Tuning a minibinder against an antitoxin domain

The starting design is a helical, 75-residue minibinder, modelled with its third helix lying against the target, an antitoxin Xre/MbcA/ParS-like toxin-binding domain-containing protein from Burkholderiaceae. All structures and binding effects here are computed, and would need experiments to confirm them.

Target: MTAEALAGRPHSRRTKPAASAAKSAAASRLAHIGTAGLGAQEDDLTFFLGLAPTEQSRLIRDGMEAVIVSRIATELLEIPVQTLLASLRLPSSTINRKIAQGERLSAGESDRAARTMLIYAQAKDVLEDGRLAAEWLLRPSVELGGERPLDTLDTQTGFDRVRDILVRLEHGVTV

Starting binder: MSTLSASEVERLIQEYIRYVVDRGLLKDPSDVDRLVDRFIAWVDEQFPGLPESFLPQIRSQAFFALRVKQRKLAR

Backbone model:
Amino acid sequence: MTAEALAGRPHSRRTKPAASAAKSAAASRLAHIGTAGLGAQEDDLTFFLGLAPTEQSRLIRDGMEAVIVSRIATELLEIPVQTLLASLRLPSSTINRKIAQGERLSAGESDRAARTMLIYAQAKDVLEDGRLAAEWLLRPSVELGGERPLDTLDTQTGFDRVRDILVRLEHGVTV
Amino acid sequence: MSTLSASEVERLIQEYIRYVVDRGLLKDPSDVDRLVDRFIAWVDEQFPGLPESFLPQIRSQAFFALRVKQRKLAR
């Protein structure tokens, strides 16, 4: 899996069954968010961001496949899975078991993964650089009292503050 | 203890951005690191009692703010 699977096209290969029907192939790709051999980078992120908000909420309630946590950590943020789990205050034995067994996250676990993807996407849009977005998430912030943005995404309040920081970064709030 | 609040840090960074933009000092991505170094040296001189962990946080915030501004100017 490559970090350069951007441009909305990596492929590779892909073809999971050789189904000839375009509708069937599209359904297979949508059903595999978080499970396909595709990386979590542009395919998973682009798919999640392309869902309407009510569809995003439904996916979170139903549970994302647990492997999405591993892919966010290693492919978007370039950090160990254990580091992401600690930041989101997710129990590593539970999540690692779910990853190994192909299980889905709970709604609460999925919500934290989704918040991480949403903030990463906003940071990437603001900074126009995915590596800088990952670095930004990991660096202690004066506005967060010295905490890293990633370490505050386990709550909705933390997520809202981090979103506000990115809005100010984008627009350059002044007095 | 005489420390900078988050809002004071943001104000200083925005004033510095205005200063460097007005003087044409922020042209390329490579200017960002140099300008951050100058800003941090100034902050360290003006606020010598800052906790050691605070300067890296200010440096990071200044870096990202200057990088965003530089990219907007290049568009």

Binder Phe64 sits among the target's Leu127, Leu132, Trp136, Arg139 and Leu169, a mostly hydrophobic patch, with Phe63, Arg67 and Val68 alongside. Binder Ala6, Phe54 and Gln57 rest on the target loop carrying Pro140 and Val142. Near the binder's tail, Lys72 hydrogen-bonds to the backbone of Glu170, and Arg75 forms a salt bridge with Glu128.

Residues numbered above 100 always belong to the target. Each design makes substitutions in the best binder so far, the template, and is compared with it.

1. Do A6P, F54Y and R67E improve predicted binding? No, it is about the same, and the template stays. The pose shifts, but Pro6 and Tyr54 still meet Val142, and Glu67 still lies against Leu132. Tolerance of a charge reversal suggests that this last contact relies on the side chain's carbon stem.

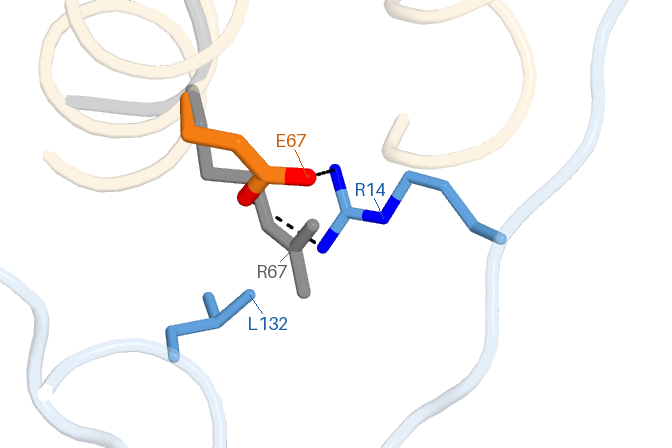
R67E near target Arg14 and Leu132, with the old binder laid onto the new pose; in close-ups, old side chains are gray, new ones orange and target residues blue. The close-ups each come from a single predicted structure, whose polar contacts are dashed; some don't hold up in repeat predictions, and the text doesn't count them.

2. What happens to predicted affinity with Q14N and Q57N? It falls. Each substitution shortens an amide side chain by one carbon. Asn14 still grazes Gly172 and Val173, and Asn57 still rests on Pro140, so the contacts leave the decline unexplained.

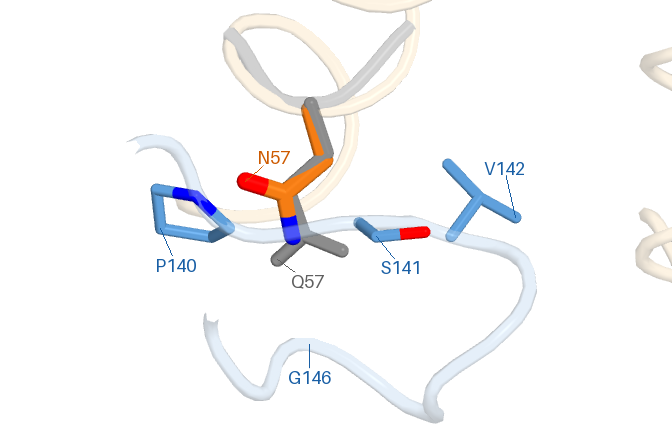
Q57N beside target Pro140, Ser141, Val142 and Gly146.

3. Do I58L and F63D make this a weaker binder? Yes, far weaker in the prediction, with no reliable pose. Ile58 only brushes Val142 in the template, while Phe63 lies against Leu132. Putting a carboxylate beside that leucine is a plausible cause, though I58L may contribute.

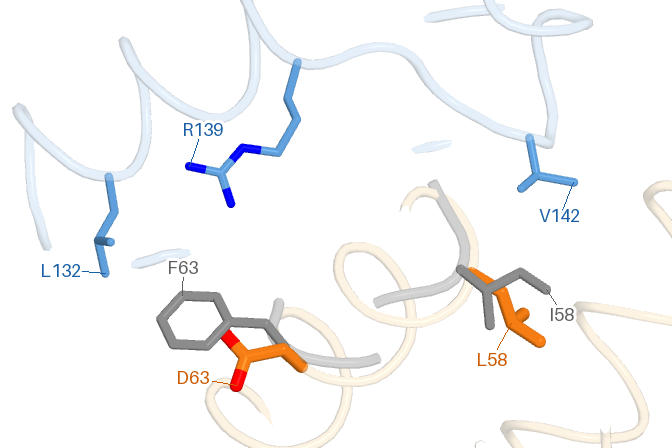
F63D and I58L with target Leu132, Arg139 and Val142.

4. Should V9I, Q14M and Q57T go into the next round? No, they seem to undermine predicted binding badly. Ile9 and binder Gln61 now press on Val142, Thr57 adds Ser141 and Val142 to its Pro140 contact, and Met14 stays peripheral. The added contact does not explain the loss, although branched threonine may suit helix 3 less well than glutamine.

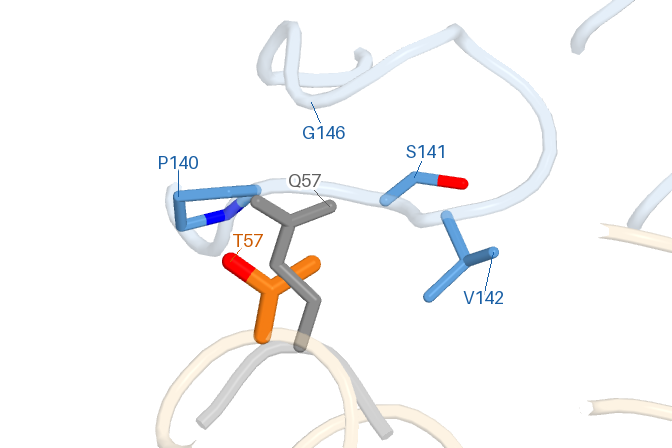
Q57T beside target Pro140, Ser141, Val142 and Gly146.

5. Are F54W, S60A and F64K an improvement? No, they bring a large predicted regression, and the binder cannot be placed with confidence. Trp54 enlarges a ring beside Val142, and Ala60 removes a hydroxyl near Arg139. The likeliest culprit is Lys64, which offers a charge to the hydrophobic patch that phenylalanine covered.

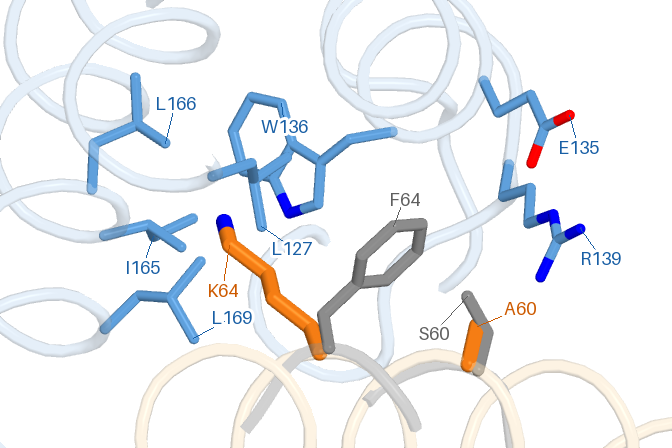
F64K and S60A laid onto the earlier pose, near target Leu127, Trp136, Arg139 and Leu169.

6. How does predicted affinity respond to F54P, Q57H and R71D? It falls steeply, and no dependable pose emerges. Proline removes the ring that met Val142 and may disrupt helix 3. His57 replaces the glutamine on Pro140, and Asp71 puts a negative charge where arginine approached Glu128. Any of these could hurt.

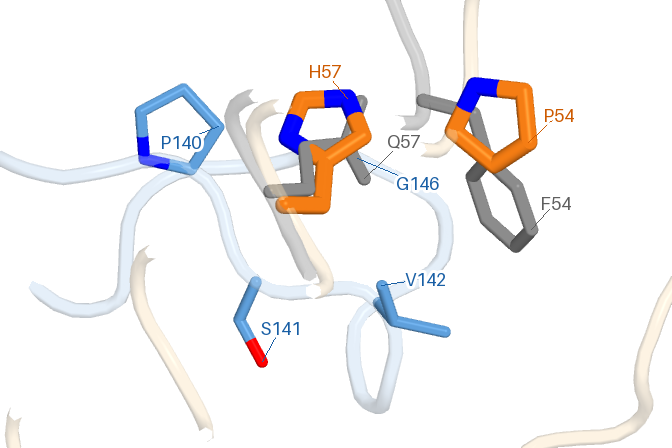
Q57H and F54P with target Pro140, Ser141, Val142 and Gly146.

7. Is the binder weaker with E10F, Q57F and R71K? Yes, it is predicted to be much weaker. Phe10 settles against Gly172 and Val173, Phe57 reaches Gly146 as well as Pro140, and Lys71 lies against Leu127 and Glu128. These gains offer no explanation, but every design that replaces Gln57 has so far fared worse.

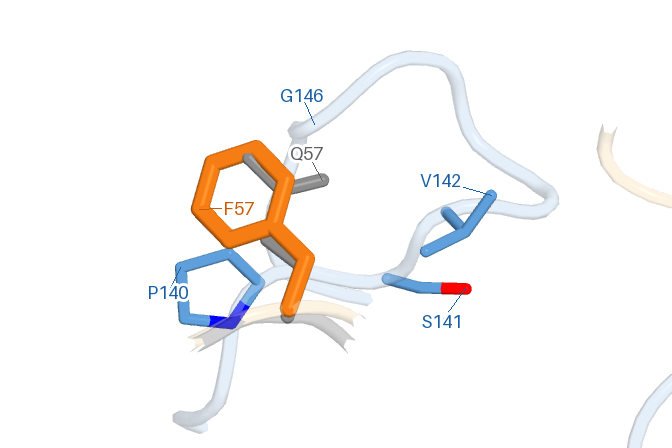
Q57F beside target Pro140, Ser141, Val142 and Gly146.

8. Are A6L, F64L and A65F worth carrying forward? No, expected binding suffers greatly. Leu6 extends to Glu143, Phe65 leans on Leu169, and binder Gln57 picks up Val142. But Leu64 loses Leu132 and Arg139, suggesting that hydrophobicity alone may not replace an aromatic ring's breadth.

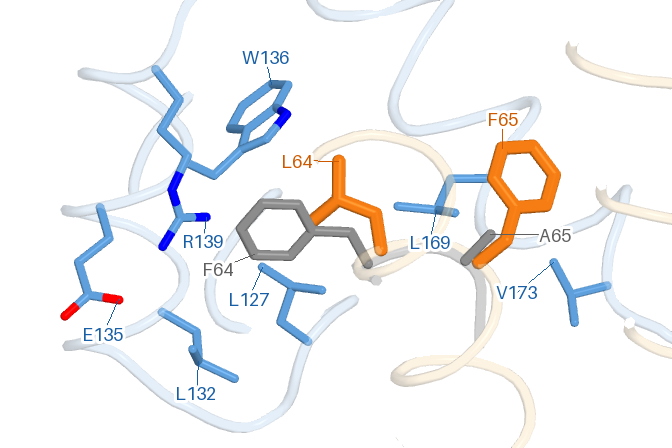
F64L and A65F near target Leu127, Leu132, Trp136, Arg139 and Leu169.

9. Do Q14N and Q61M improve binding to the target? Yes, the prediction improves, and this becomes the template. Asn14 skims Gly172 and Val173 as glutamine did. Gln61 only grazed Val142 and Glu143, whereas Met61 rests against Glu143, perhaps along its carbon stem. That makes methionine the more apparent contributor, though neither substitution is tested alone.

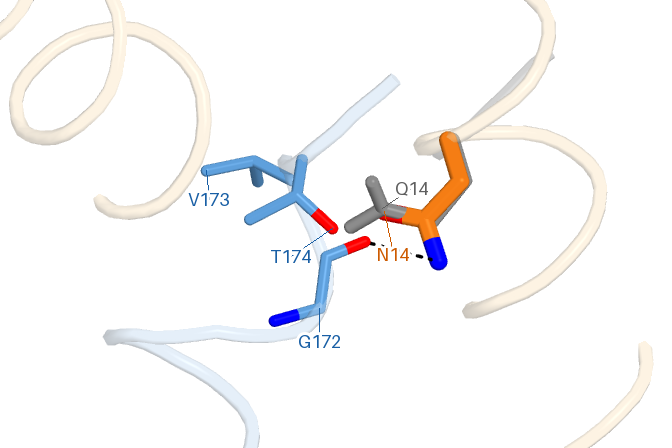
Q14N near target Gly172, Val173 and Thr174.

10. Where does predicted affinity go with A6S and N14V? It holds about steady, so the template is unchanged. Ser6 keeps Val142 but gives up the Glu143 contact alanine makes in this template. Val14 only brushes Gly172, and binder Phe64 regains Arg139. These small changes at the rim appear tolerable.

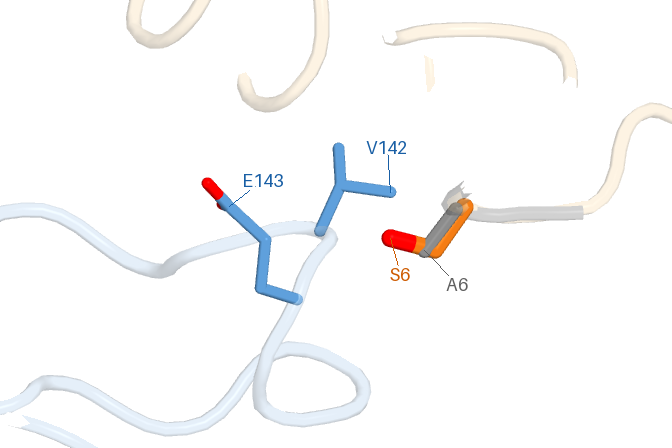
A6S beside target Val142 and Glu143.

11. Do A6Y, V9A and V68I weaken the binder? Yes, by a large predicted margin. Tyr6 gains hydrogen bonds to Glu143 and Arg168, and Ile68 adds Val126 and Leu127 to its Leu169 contact. However, Ala9 loses valine's light touch on Val142, and binder Met61 leaves Glu143. The bulky tyrosine may be displacing a more useful contact.

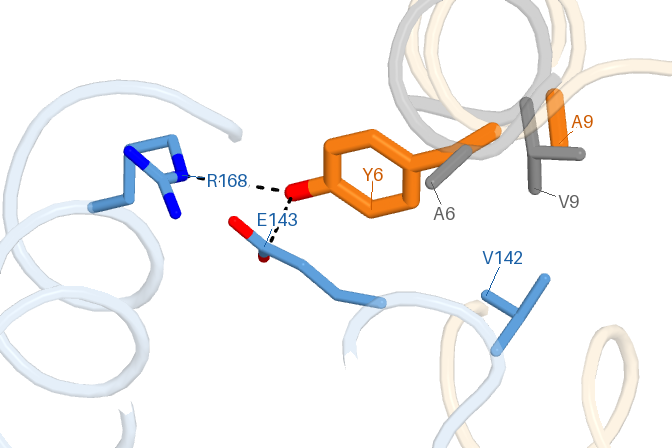
A6Y and V9A with target Val142, Glu143 and Arg168.

12. Should F64Y, R67W and K69V go forward? Yes, they seem to boost predicted binding, giving a new template. Tyr64 no longer touches Glu135 but keeps Leu127, Leu132, Trp136 and Leu169. Where arginine met only Leu132, Trp67 also covers Leu127 and hydrogen-bonds to its backbone, a job that suits an indole ring with its NH donor. This may outweigh the losses: Val69 drops lysine's packing and backbone hydrogen bond with Val173, and binder Arg71 loses its bond to the Glu128 backbone.

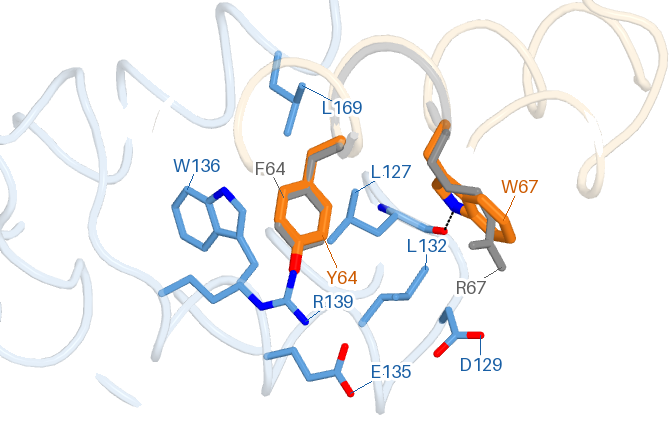
F64Y and R67W near target Leu127, Leu132, Trp136 and Leu169.

13. Do N14L, Q57N and Y64M represent an improvement? No, the predicted regression is large. Leu14 loses the hold on Val173 that asparagine has in this template, and Met64 lets go of Leu132, as leucine did. Asn57 adds Val142, binder Ser60 meets Arg139, and Val69 reaches Val173 and Val175, apparently without compensating. Losing either the ring or Gln57 would fit earlier declines.

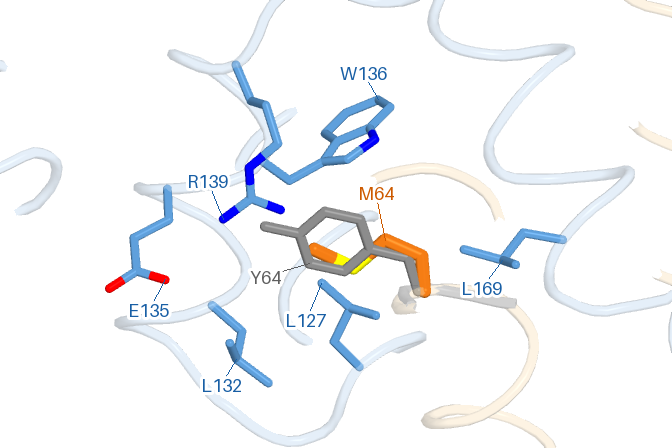
Y64M near target Leu127, Leu132, Trp136 and Leu169.

14. What do E10R, A65F and V68W do to predicted affinity? It falls sharply. Glu10 has a salt bridge with Arg168 in the template; Arg10 pairs with Glu143 instead and sits near Arg168's like charge. Phe65 and Trp68 spread over Leu169 and Val173, and the pose shifts. Binder Gln57 gains a backbone hydrogen bond to Val142, but Tyr64 loses Leu169 and Lys72 loses its bond to Glu170. The new bulk may be levering helix 3 out of place.

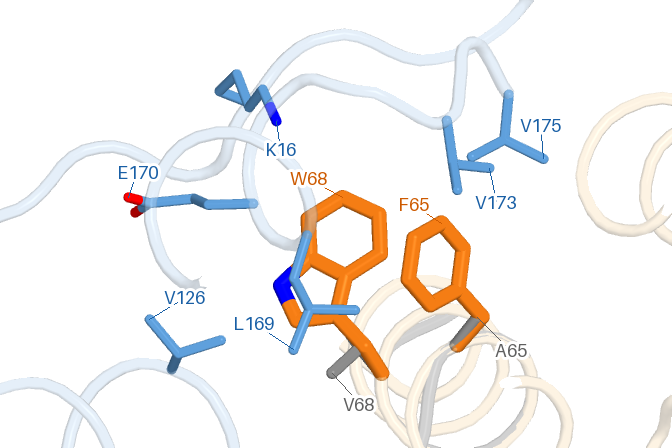
V68W and A65F near target Val126, Leu169, Glu170 and Val173, with the old binder laid onto the new pose.

15. Would A6P and D22E make a weaker binder? No, just a roughly equivalent one in the prediction, and the template stays. Pro6 touches Val142 as alanine does, and neither acidic residue at position 22 makes lasting contact with the target.

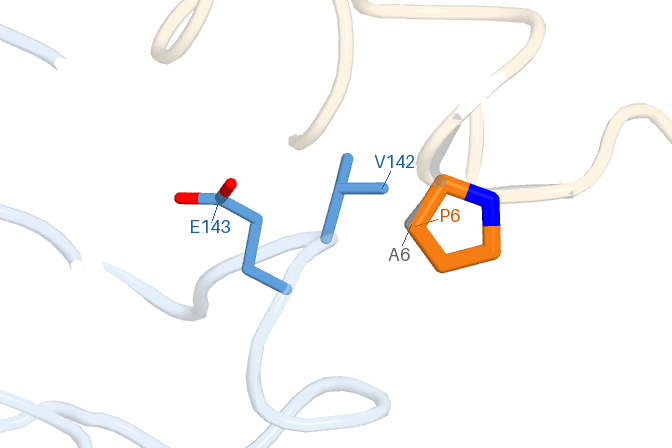
A6P beside target Val142 and Glu143, with the old binder laid onto the new pose.

The best binder is design 12, which carries Q14N, Q61M, F64Y, R67W and K69V. Its predicted binding is far better than the starting design's, and its interface is modelled with confidence.

Final binder: MSTLSASEVERLINEYIRYVVDRGLLKDPSDVDRLVDRFIAWVDEQFPGLPESFLPQIRSMAFYALWVVQRKLAR

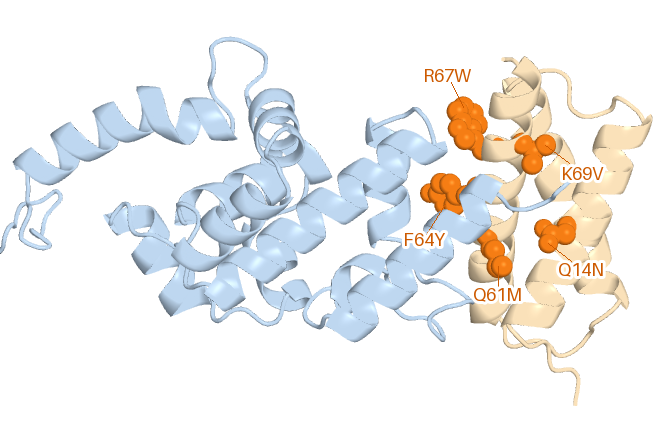
The final complex, with the target pale blue, the binder pale orange and side chains that differ from the start as orange spheres.

What does this target want? Substitutions always came in groups, so single-position preferences are inferences. The predictions favor aromatic coverage of the hydrophobic patch: phenylalanine or tyrosine at binder position 64, Phe63 against Leu132, and Trp67 covering Leu127 and bonding to its backbone. Beside them, compact Ala65 and Val68 are preferred near Leu169.

At the target's Pro140 to Glu143 loop, they favor Gln57, Met61, a ring such as Phe54, Val9 and a small residue at position 6. Around the edge, the best model pairs Glu10 with Arg168, Arg71 and Arg75 with Glu128, and Lys72 with the Glu170 backbone, while Asn14 and Ile17 rest on Val173.

The predictions argue against charge at 63 or 64, losing the ring at 64, replacing Gln57, and extra bulk at 6, 65 or 68. They also give little reason to chase contacts for their own sake, since several designs that touch more of the target are expected to bind far worse.